# Side-chain choices for a minibinder against a Pseudomonas DUF1311 protein

This site on a DUF1311 domain-containing protein from Pseudomonas poses a problem of mixed chemistry. Exposed isoleucines and leucines lie among charged side chains and loop backbone, so a binder has to cover greasy surface without stranding polar groups away from water.

Target sequence: MNITKKALIFLLPATLWSIASDAYALDCENIIASAQIDACAKSKKESTDKTLNEIYKKLIIRIKEQYAPDPEMGERYLSKLKNSQRAWITLRDANCELESFLADPSSPAHETLTNNCITKMSRERSAYLDQTQP

Starting binder, a helical protein of 70 residues: MKRRLTRDEKDSIIALGRYLYENPDSARRVLSSPALRERLASALRQVIAEEPPESPLAREARAYLALVES

The predicted pose of the binder on its target:
Amino acid sequence: MNITKKALIFLLPATLWSIASDAYALDCENIIASAQIDACAKSKKESTDKTLNEIYKKLIIRIKEQYAPDPEMGERYLSKLKNSQRAWITLRDANCELESFLADPSSPAHETLTNNCITKMSRERSAYLDQTQP
Amino acid sequence: MKRRLTRDEKDSIIALGRYLYENPDSARRVLSSPALRERLASALRQVIAEEPPESPLAREARAYLALVES
């Protein structure tokens, strides 16, 4: 009689359903508790990082197409763009350390302050790159 | 007239307030600066003014403002 072993296996799927339900319930437009702030700040930072990377890659492609008649000039422009982006990342990280300074680096608040700072700077950088006329 | 806070700005103010509320030693060090104490109090008052009184953010902001002003 092995009915009890099959009942034990059923409990594992219920646990997985509970986890999936929690993930589905995250609603960053209707924050009910301040703990949701931390997950939403991380999600926004990840989304704005992805958008910035897409804009940067599209700009590289647009430069290569526009400079196809003079590829050496195109490569010089791309070299300067790469240097500009690296300098911006350094500035972003340093600036966002200032904005999160008052919270311990291991705390959820430090991470949230950092993520919101990165989100703001990445949106500004994306707008700048979108307006670039190479 | 004071510029309205964005949602992200309100969230950052609440995250810092919650950190200080949950970390008394850190709160004592940070709030010993009159300038930092007043800046945080002003930010929390703006959250309270801009949010519906019954909202979770307004309730948390009032609790954190009480800490900052104590």
């Amino acid at each position: 009689m092995n009915i009890t072993k099959k009942a034990l296996i059923f409990l594992l799927p219920a646990t997985l359903w509970s986890i999936a339900s929690d993930a589905y319930a995250l609603d960053c437009e209707n924050i009910i508790a301040s703990a949701q702030i931390d997950a939403c700040a991380k999600s926004k930072k990840e989304s704005t990082d992805k958008t910035l990377n897409e804009i940067y890659k599209k700009l590289i492609i647009r430069i290569k197409e526009q400079y196809a008649p003079d590829p050496e000039m195109g490569e010089r422009y791309l070299s300067k763009l790469k240097n500009s982006q690296r300098a911006w990342i350094t500035l972003r990280d340093a600036n966002c350390e200032l904005e999160s300074f008052l919270a311990d680096p291991s705390s959820p608040a430090h991470e949230t302050l950092t993520n919101n700072c990165i989100t703001k700077m990445s949106r500004e950088r994306s707008a700048y790159l979108d307006q670039t006329q190479p | 007239m004071k510029r309205r806070l964005t949602r992200d700005e309100k969230d950052s103010i609440i995250a810092l307030g919650r950190y200080l509320y949950e970390n008394p030693d850190s709160a004592r060090r940070v709030l010993s600066s009159p300038a930092l104490r007043e800046r945080l109090a002003s930010a929390l008052r703006q959250v309270i003014a801009e949010e519906p009184p019954e909202s979770p953010l307004a309730r948390e902001a009032r609790a954190y403002l009480a800490l900052v002003e104590s």

All structures and mutational effects described here came from computation, and none was measured experimentally. Each variant was made from, and compared with, the best design so far, called the template.

1. Asp8Asn neutralized a residue in the binder's first helix that formed salt bridges with target Lys44 and Arg123. Predicted affinity rose, and the variant became the template. Asn8 lay against target Asn116 and hydrogen-bonded to its backbone, while binder Leu57 gained contact with target Ile31 and Ala33. These additions may have outweighed the lost salt bridges.

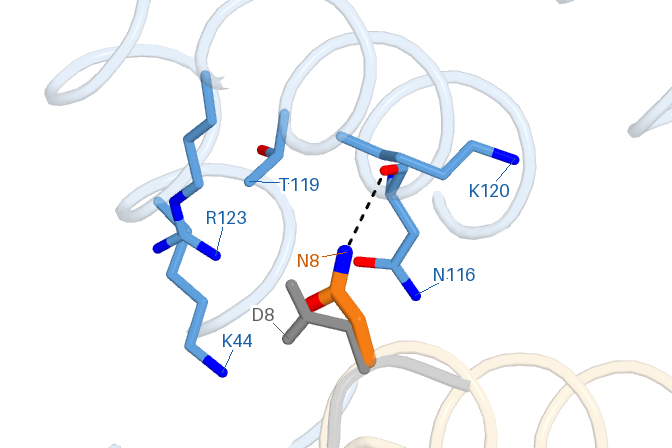
Asp8Asn, with the old side chain in gray, the new one in orange, and target residues including Lys44, Asn116 and Arg123 in blue. Each close-up shows one of several predicted models, with close polar atoms joined by dashes; a bond that most other predictions lack is treated as absent in the text.

2. Pro56Phe, in the binder's fourth helix, replaced a proline resting on target Ile32. The result was a predicted gain, and the mutation was carried forward. Phe56 spread across target Ile31, Ile32, Ala33 and Ser34, probably covering this largely nonpolar stretch more fully. Among other shifts, binder Asn8 traded its hydrogen bond to the target backbone for one to Lys44.

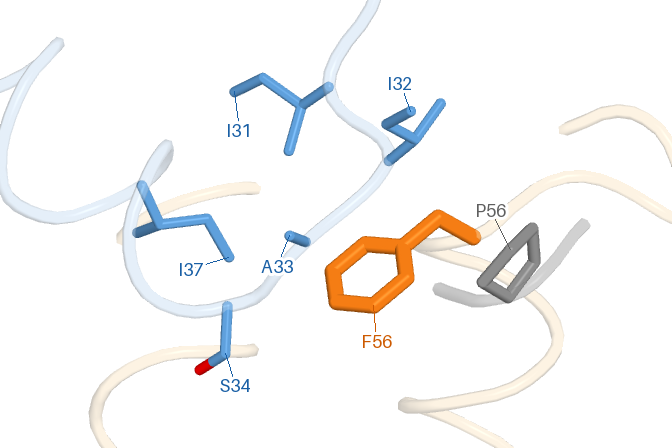
Pro56Phe beside target Ile31, Ile32, Ala33 and Ser34.

3. Leu16Met changed a first-helix residue in contact with target Leu102. Predicted binding was essentially unchanged, so the template kept leucine. Methionine met the same partner, suggesting that either medium-sized hydrophobic side chain could serve.

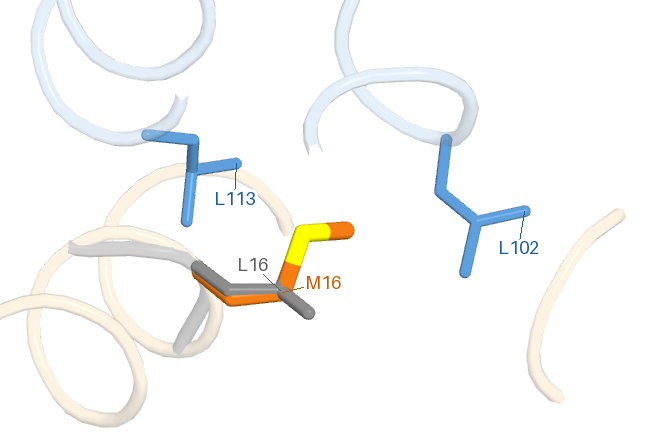
Leu16Met with target Leu102 and Leu113.

4. Tyr19Val replaced a first-helix ring that lay against target Ala103, Asp104, Ser107 and Ala109 and hydrogen-bonded to the Asp104 backbone. The variant came out far behind in the prediction. Of those partners, valine kept only Ala103, apparently being too short to span the loop, and its side chain could offer no hydrogen bond.

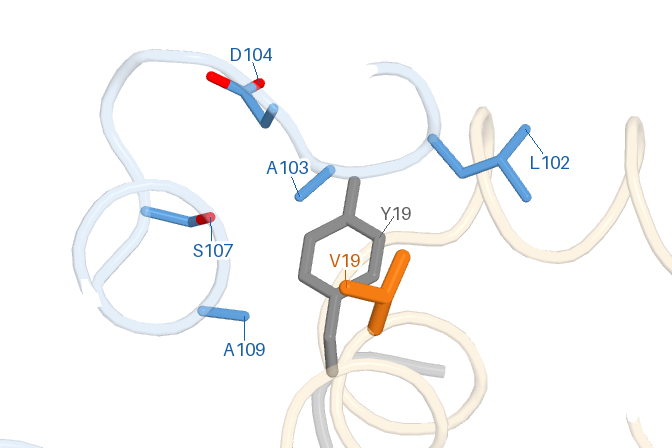
Tyr19Val with target Ala103, Asp104, Ser107 and Ala109.

5. Tyr19Trp exchanged the same tyrosine, bonded to the target's Asp104 backbone, for a larger aromatic residue. This was predicted to impair binding, though less than valine. Tryptophan covered target Leu102, Ala103, Asp104 and Ala109 but lacked the hydrogen bond, and binder Val30 lost contact with Leu102. Ring surface alone seemed insufficient.

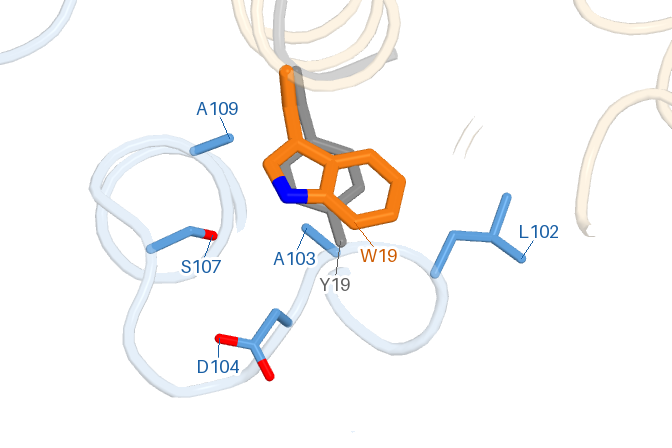
Tyr19Trp with target Leu102, Ala103, Asp104 and Ala109.

6. Arg18Asn shortened a first-helix residue that formed a salt bridge with target Asp38 and hydrogen bonds to the side chain and backbone of Ser34. Predicted affinity fell. Asn18 only grazed Ser34, presumably lacking the reach and charge to engage both partners.

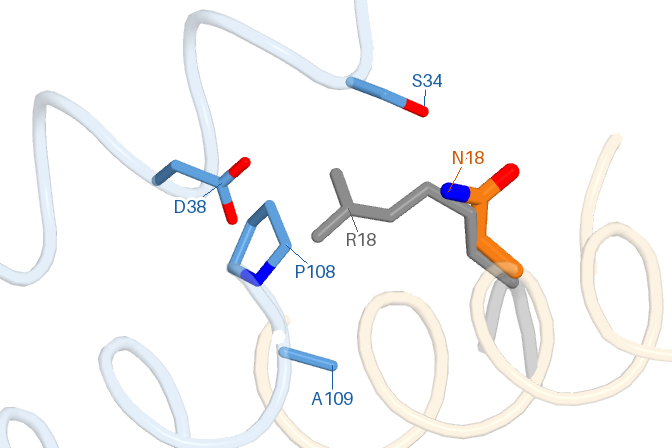
Arg18Asn near target Ser34 and Asp38.

7. Ile14Phe/Ala15Leu/Tyr19Ile altered three first-helix residues, which touched target Ile37, Thr112 and the loop around Asp104, respectively. The predicted loss was large. The complex could not be modelled reliably, leaving no new contacts to interpret. Crowding at positions 14 and 15 and removal of the tyrosine ring were plausible causes, but could not be separated.

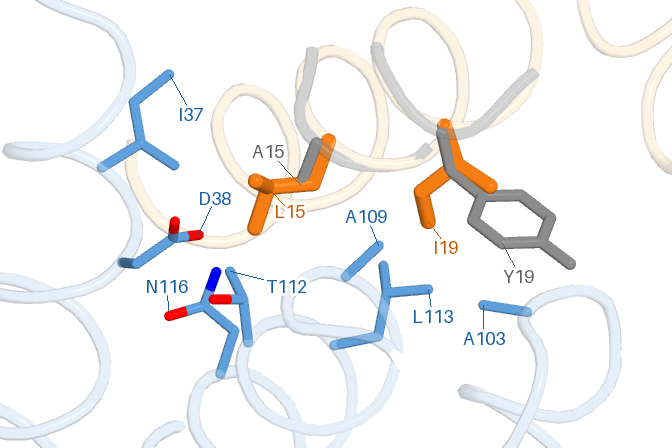
Tyr19Ile and Ala15Leu, laid onto the template's pose, with target Ala103, Ala109, Thr112 and Leu113.

8. Phe56Val put a small branched side chain in place of the ring covering target Ile31 through Ser34. The mutation was predicted to diminish binding. Valine touched the same four residues, and binder Arg7 even gained a hydrogen bond to the backbone of target Cys28. The contacts therefore did not explain the loss, although valine may have buried less surface.

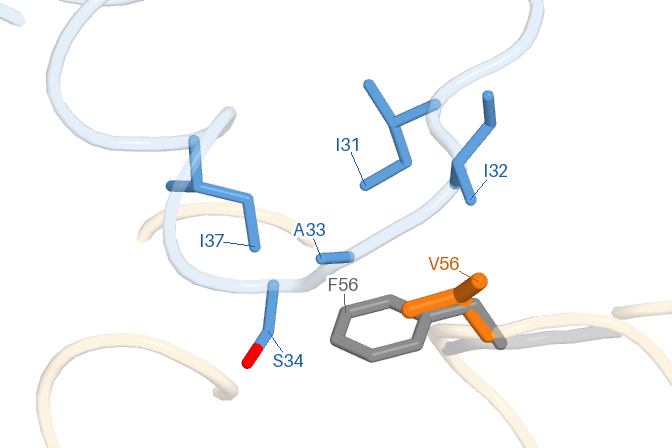
Phe56Val with target Ile31 through Ser34 and Ile37.

9. Asn8Asp/Ser12Thr/Arg18Tyr changed three polar contacts: Asn8 with target Lys44 and Asn116, Ser12 with Asn116, and Arg18 with Ser34 and Asp38. Predicted affinity fell sharply. Asp8 regained both salt bridges, and Thr12 kept the Asn116 hydrogen bond while touching target Leu113. Tyr18 lay against target Ser34 and Ala109 and hydrogen-bonded to Asp38. Losing arginine's salt bridge and its bonds to Ser34 may have contributed, but no mutation was isolated here.

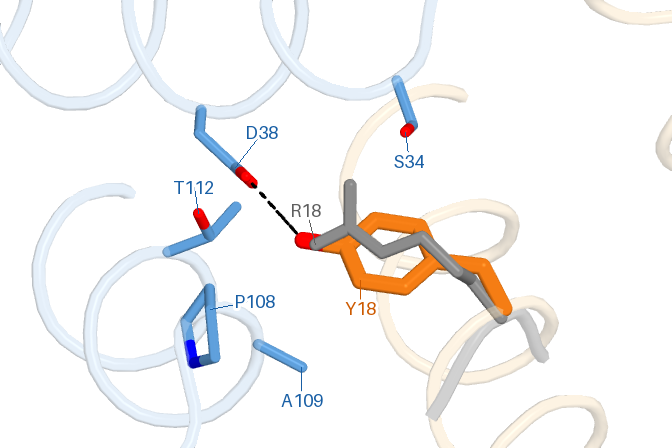
Arg18Tyr with target Ser34, Asp38 and Ala109.

10. Leu16Val/Arg18Lys/Tyr19Phe substituted related side chains for those contacting target Leu102, the Ser34 and Asp38 pair, and the Asp104 loop. In the prediction, it came out far behind the template, and no dependable bound arrangement emerged. Each substitution gave up some reach or hydrogen-bonding capacity, and those costs may have accumulated.

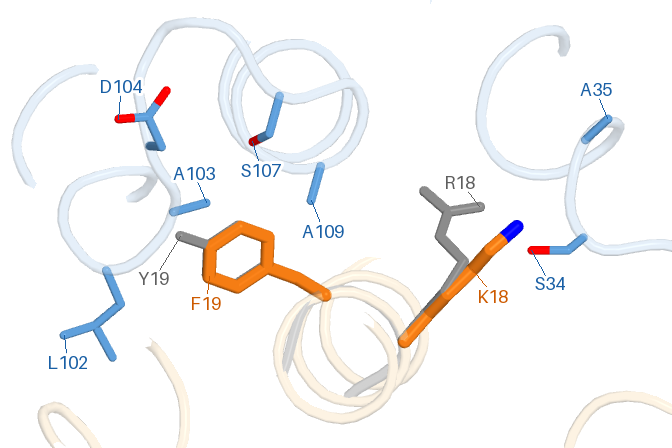
Tyr19Phe and Arg18Lys, overlaid on the template's pose, with target Ser34, Ala103 and Asp104.

11. Arg18Glu/Leu36Val/Leu57Ala reversed the charge facing target Asp38, shortened a third-helix leucine on target Leu102, and trimmed a fourth-helix leucine that brushed target Ile37. A large predicted loss followed. The binder's placement was too uncertain to assign contacts. Repulsion between Glu18 and Asp38 was one possible cause, and reduced hydrophobic packing another.

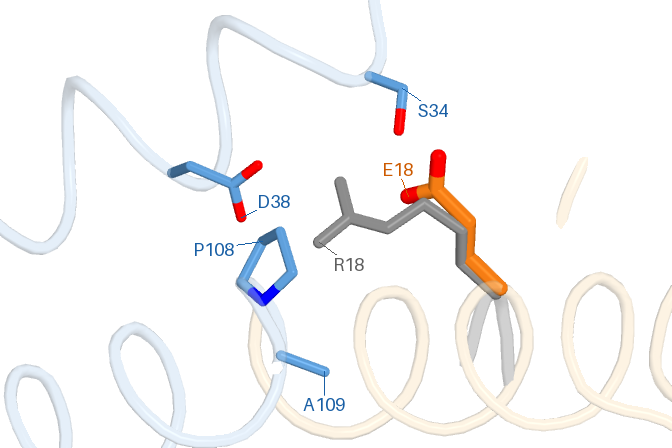
Arg18Glu, superimposed on the template's pose, near target Ser34 and Asp38.

12. Tyr19Leu placed an aliphatic side chain where tyrosine spanned the target's Asp104 loop and bonded to its backbone. It was predicted to impair binding severely. Like valine, leucine touched only target Ala103, again suggesting a need for a ring with a polar group. A new hydrogen bond from binder Arg29 to the backbone of target Leu102 evidently did not compensate.

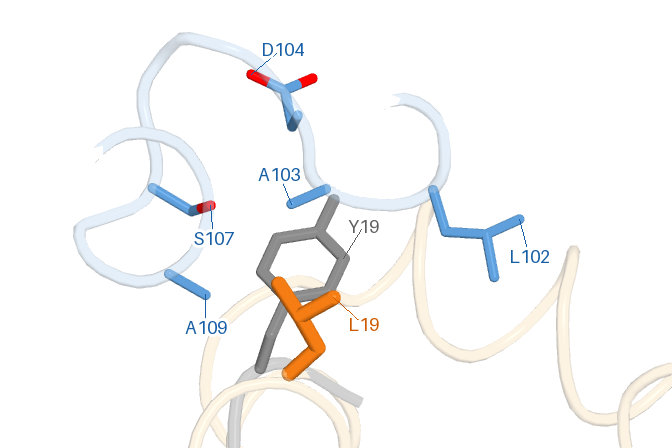
Tyr19Leu with target Leu102, Ala103 and Asp104.

13. Leu16Trp enlarged the binder residue lying against target Leu102. Predicted affinity fell steeply. Tryptophan reached target Ala103 and Leu113 as well, but binder Ala15 lost its packing against target Thr112, as did Tyr19 against Asp104. The bulky ring probably pushed its neighbors out of place.

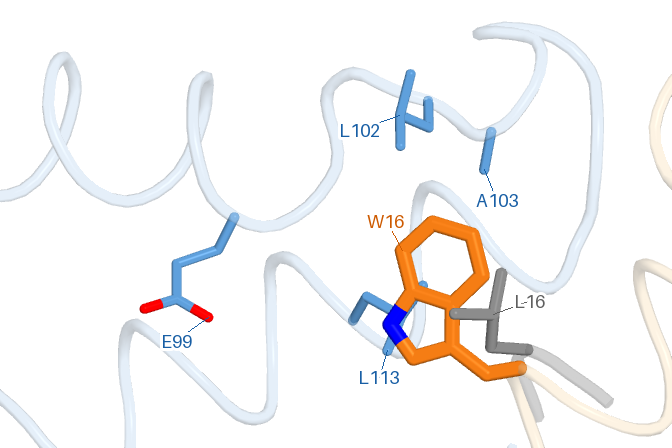
Leu16Trp among target Glu99, Leu102, Ala103 and Leu113.

14. Phe56Asn swapped the ring over target Ile31 through Ser34 for a small amide. The variant came out behind in the prediction. Asn56 hydrogen-bonded to the backbone of target Ile32 but gave up the broad packing, which appeared to be worth more on this patch.

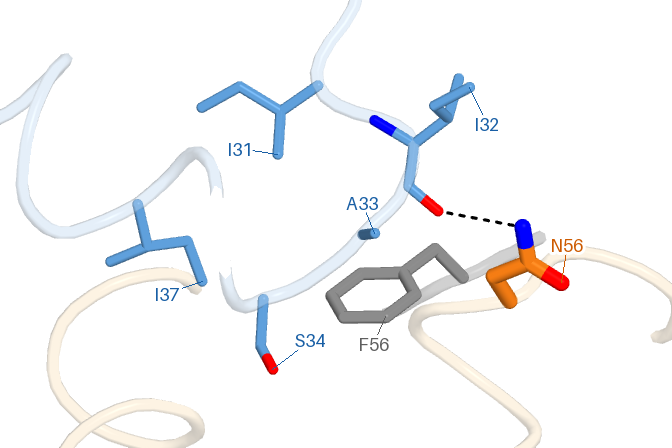
Phe56Asn with target Ile31, Ile32, Ala33 and Ser34.

15. Asn8Asp/Asp11Ala/Tyr19His changed the asparagine bonded to target Lys44, an aspartate in glancing contact with target Ile31, Ile37, Lys44 and Asn116, and the tyrosine on the Asp104 loop. Together, the mutations were predicted to boost binding, and all three entered the template. Asp8 paired with target Lys44 and Arg123, while Ala11 made only faint contacts. His19 lay against target Ala103, Asp104 and Ala109 and hydrogen-bonded to both the backbone and the side chain of Asp104. That aspartate also gained a hydrogen bond from Ser26 and a salt bridge from Arg29, both in the binder's second helix. The smaller ring may have allowed this network to form, and removing the nearby Asp11 charge may have suited Asp8, but the individual contributions remained unresolved.

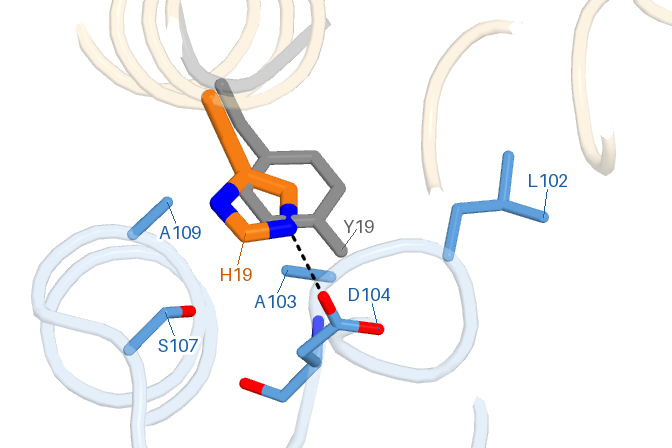
Tyr19His with target Ala103, Asp104 and Ala109.

16. Phe56Trp enlarged the ring lying across target Ile31 through Ser34. The variant came out about level in the prediction, and the template kept phenylalanine. Tryptophan retained those contacts and added target Ile37, which binder Ala11 also met more closely. Phenylalanine may already have covered most of the useful surface.

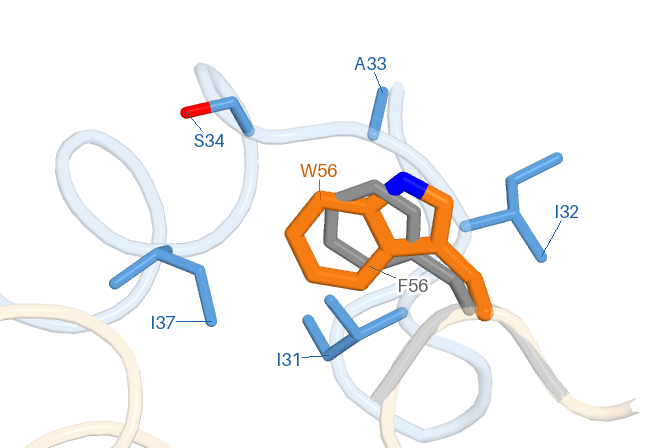
Phe56Trp with target Ile31 through Ser34 and Ile37.

The best design overall was variant 15, which came out far ahead of the start in the prediction and had a confidently modelled interface. Because position 8 had returned to aspartate, its net mutations were Asp11Ala/Tyr19His/Pro56Phe.

Final sequence: MKRRLTRDEKASIIALGRHLYENPDSARRVLSSPALRERLASALRQVIAEEPPESFLAREARAYLALVES

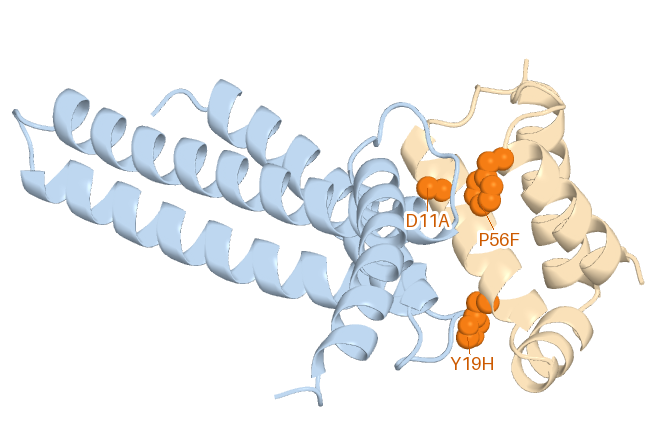
The final complex, with the target in pale blue, the binder in pale orange, and the side chains that differ from the start as orange spheres.

For this target, the predictions favored a binder whose first helix carried most of the interface. They preferred arginine at position 18, reaching target Ser34 and Asp38, and a medium-sized hydrophobic residue at 16, against Leu102. At 19 they favored a ring able to hydrogen-bond to target Asp104: tyrosine or, alongside Asp8 and Ala11, histidine supported by binder Ser26 and Arg29. The choice at position 8 was less settled, since asparagine led as a single mutation but the best design used aspartate against target Lys44 and Arg123. Binder Ser12, Ile14, Ala15, Val30 and Leu36 also made contacts, though none was varied alone.

In the fourth helix, the predictions favored an aromatic residue at 56 over target Ile31 through Ser34, with phenylalanine sufficient. They disfavored small side chains there, aliphatic residues at 19, tryptophan at 16 or 19, and every variant that replaced Arg18.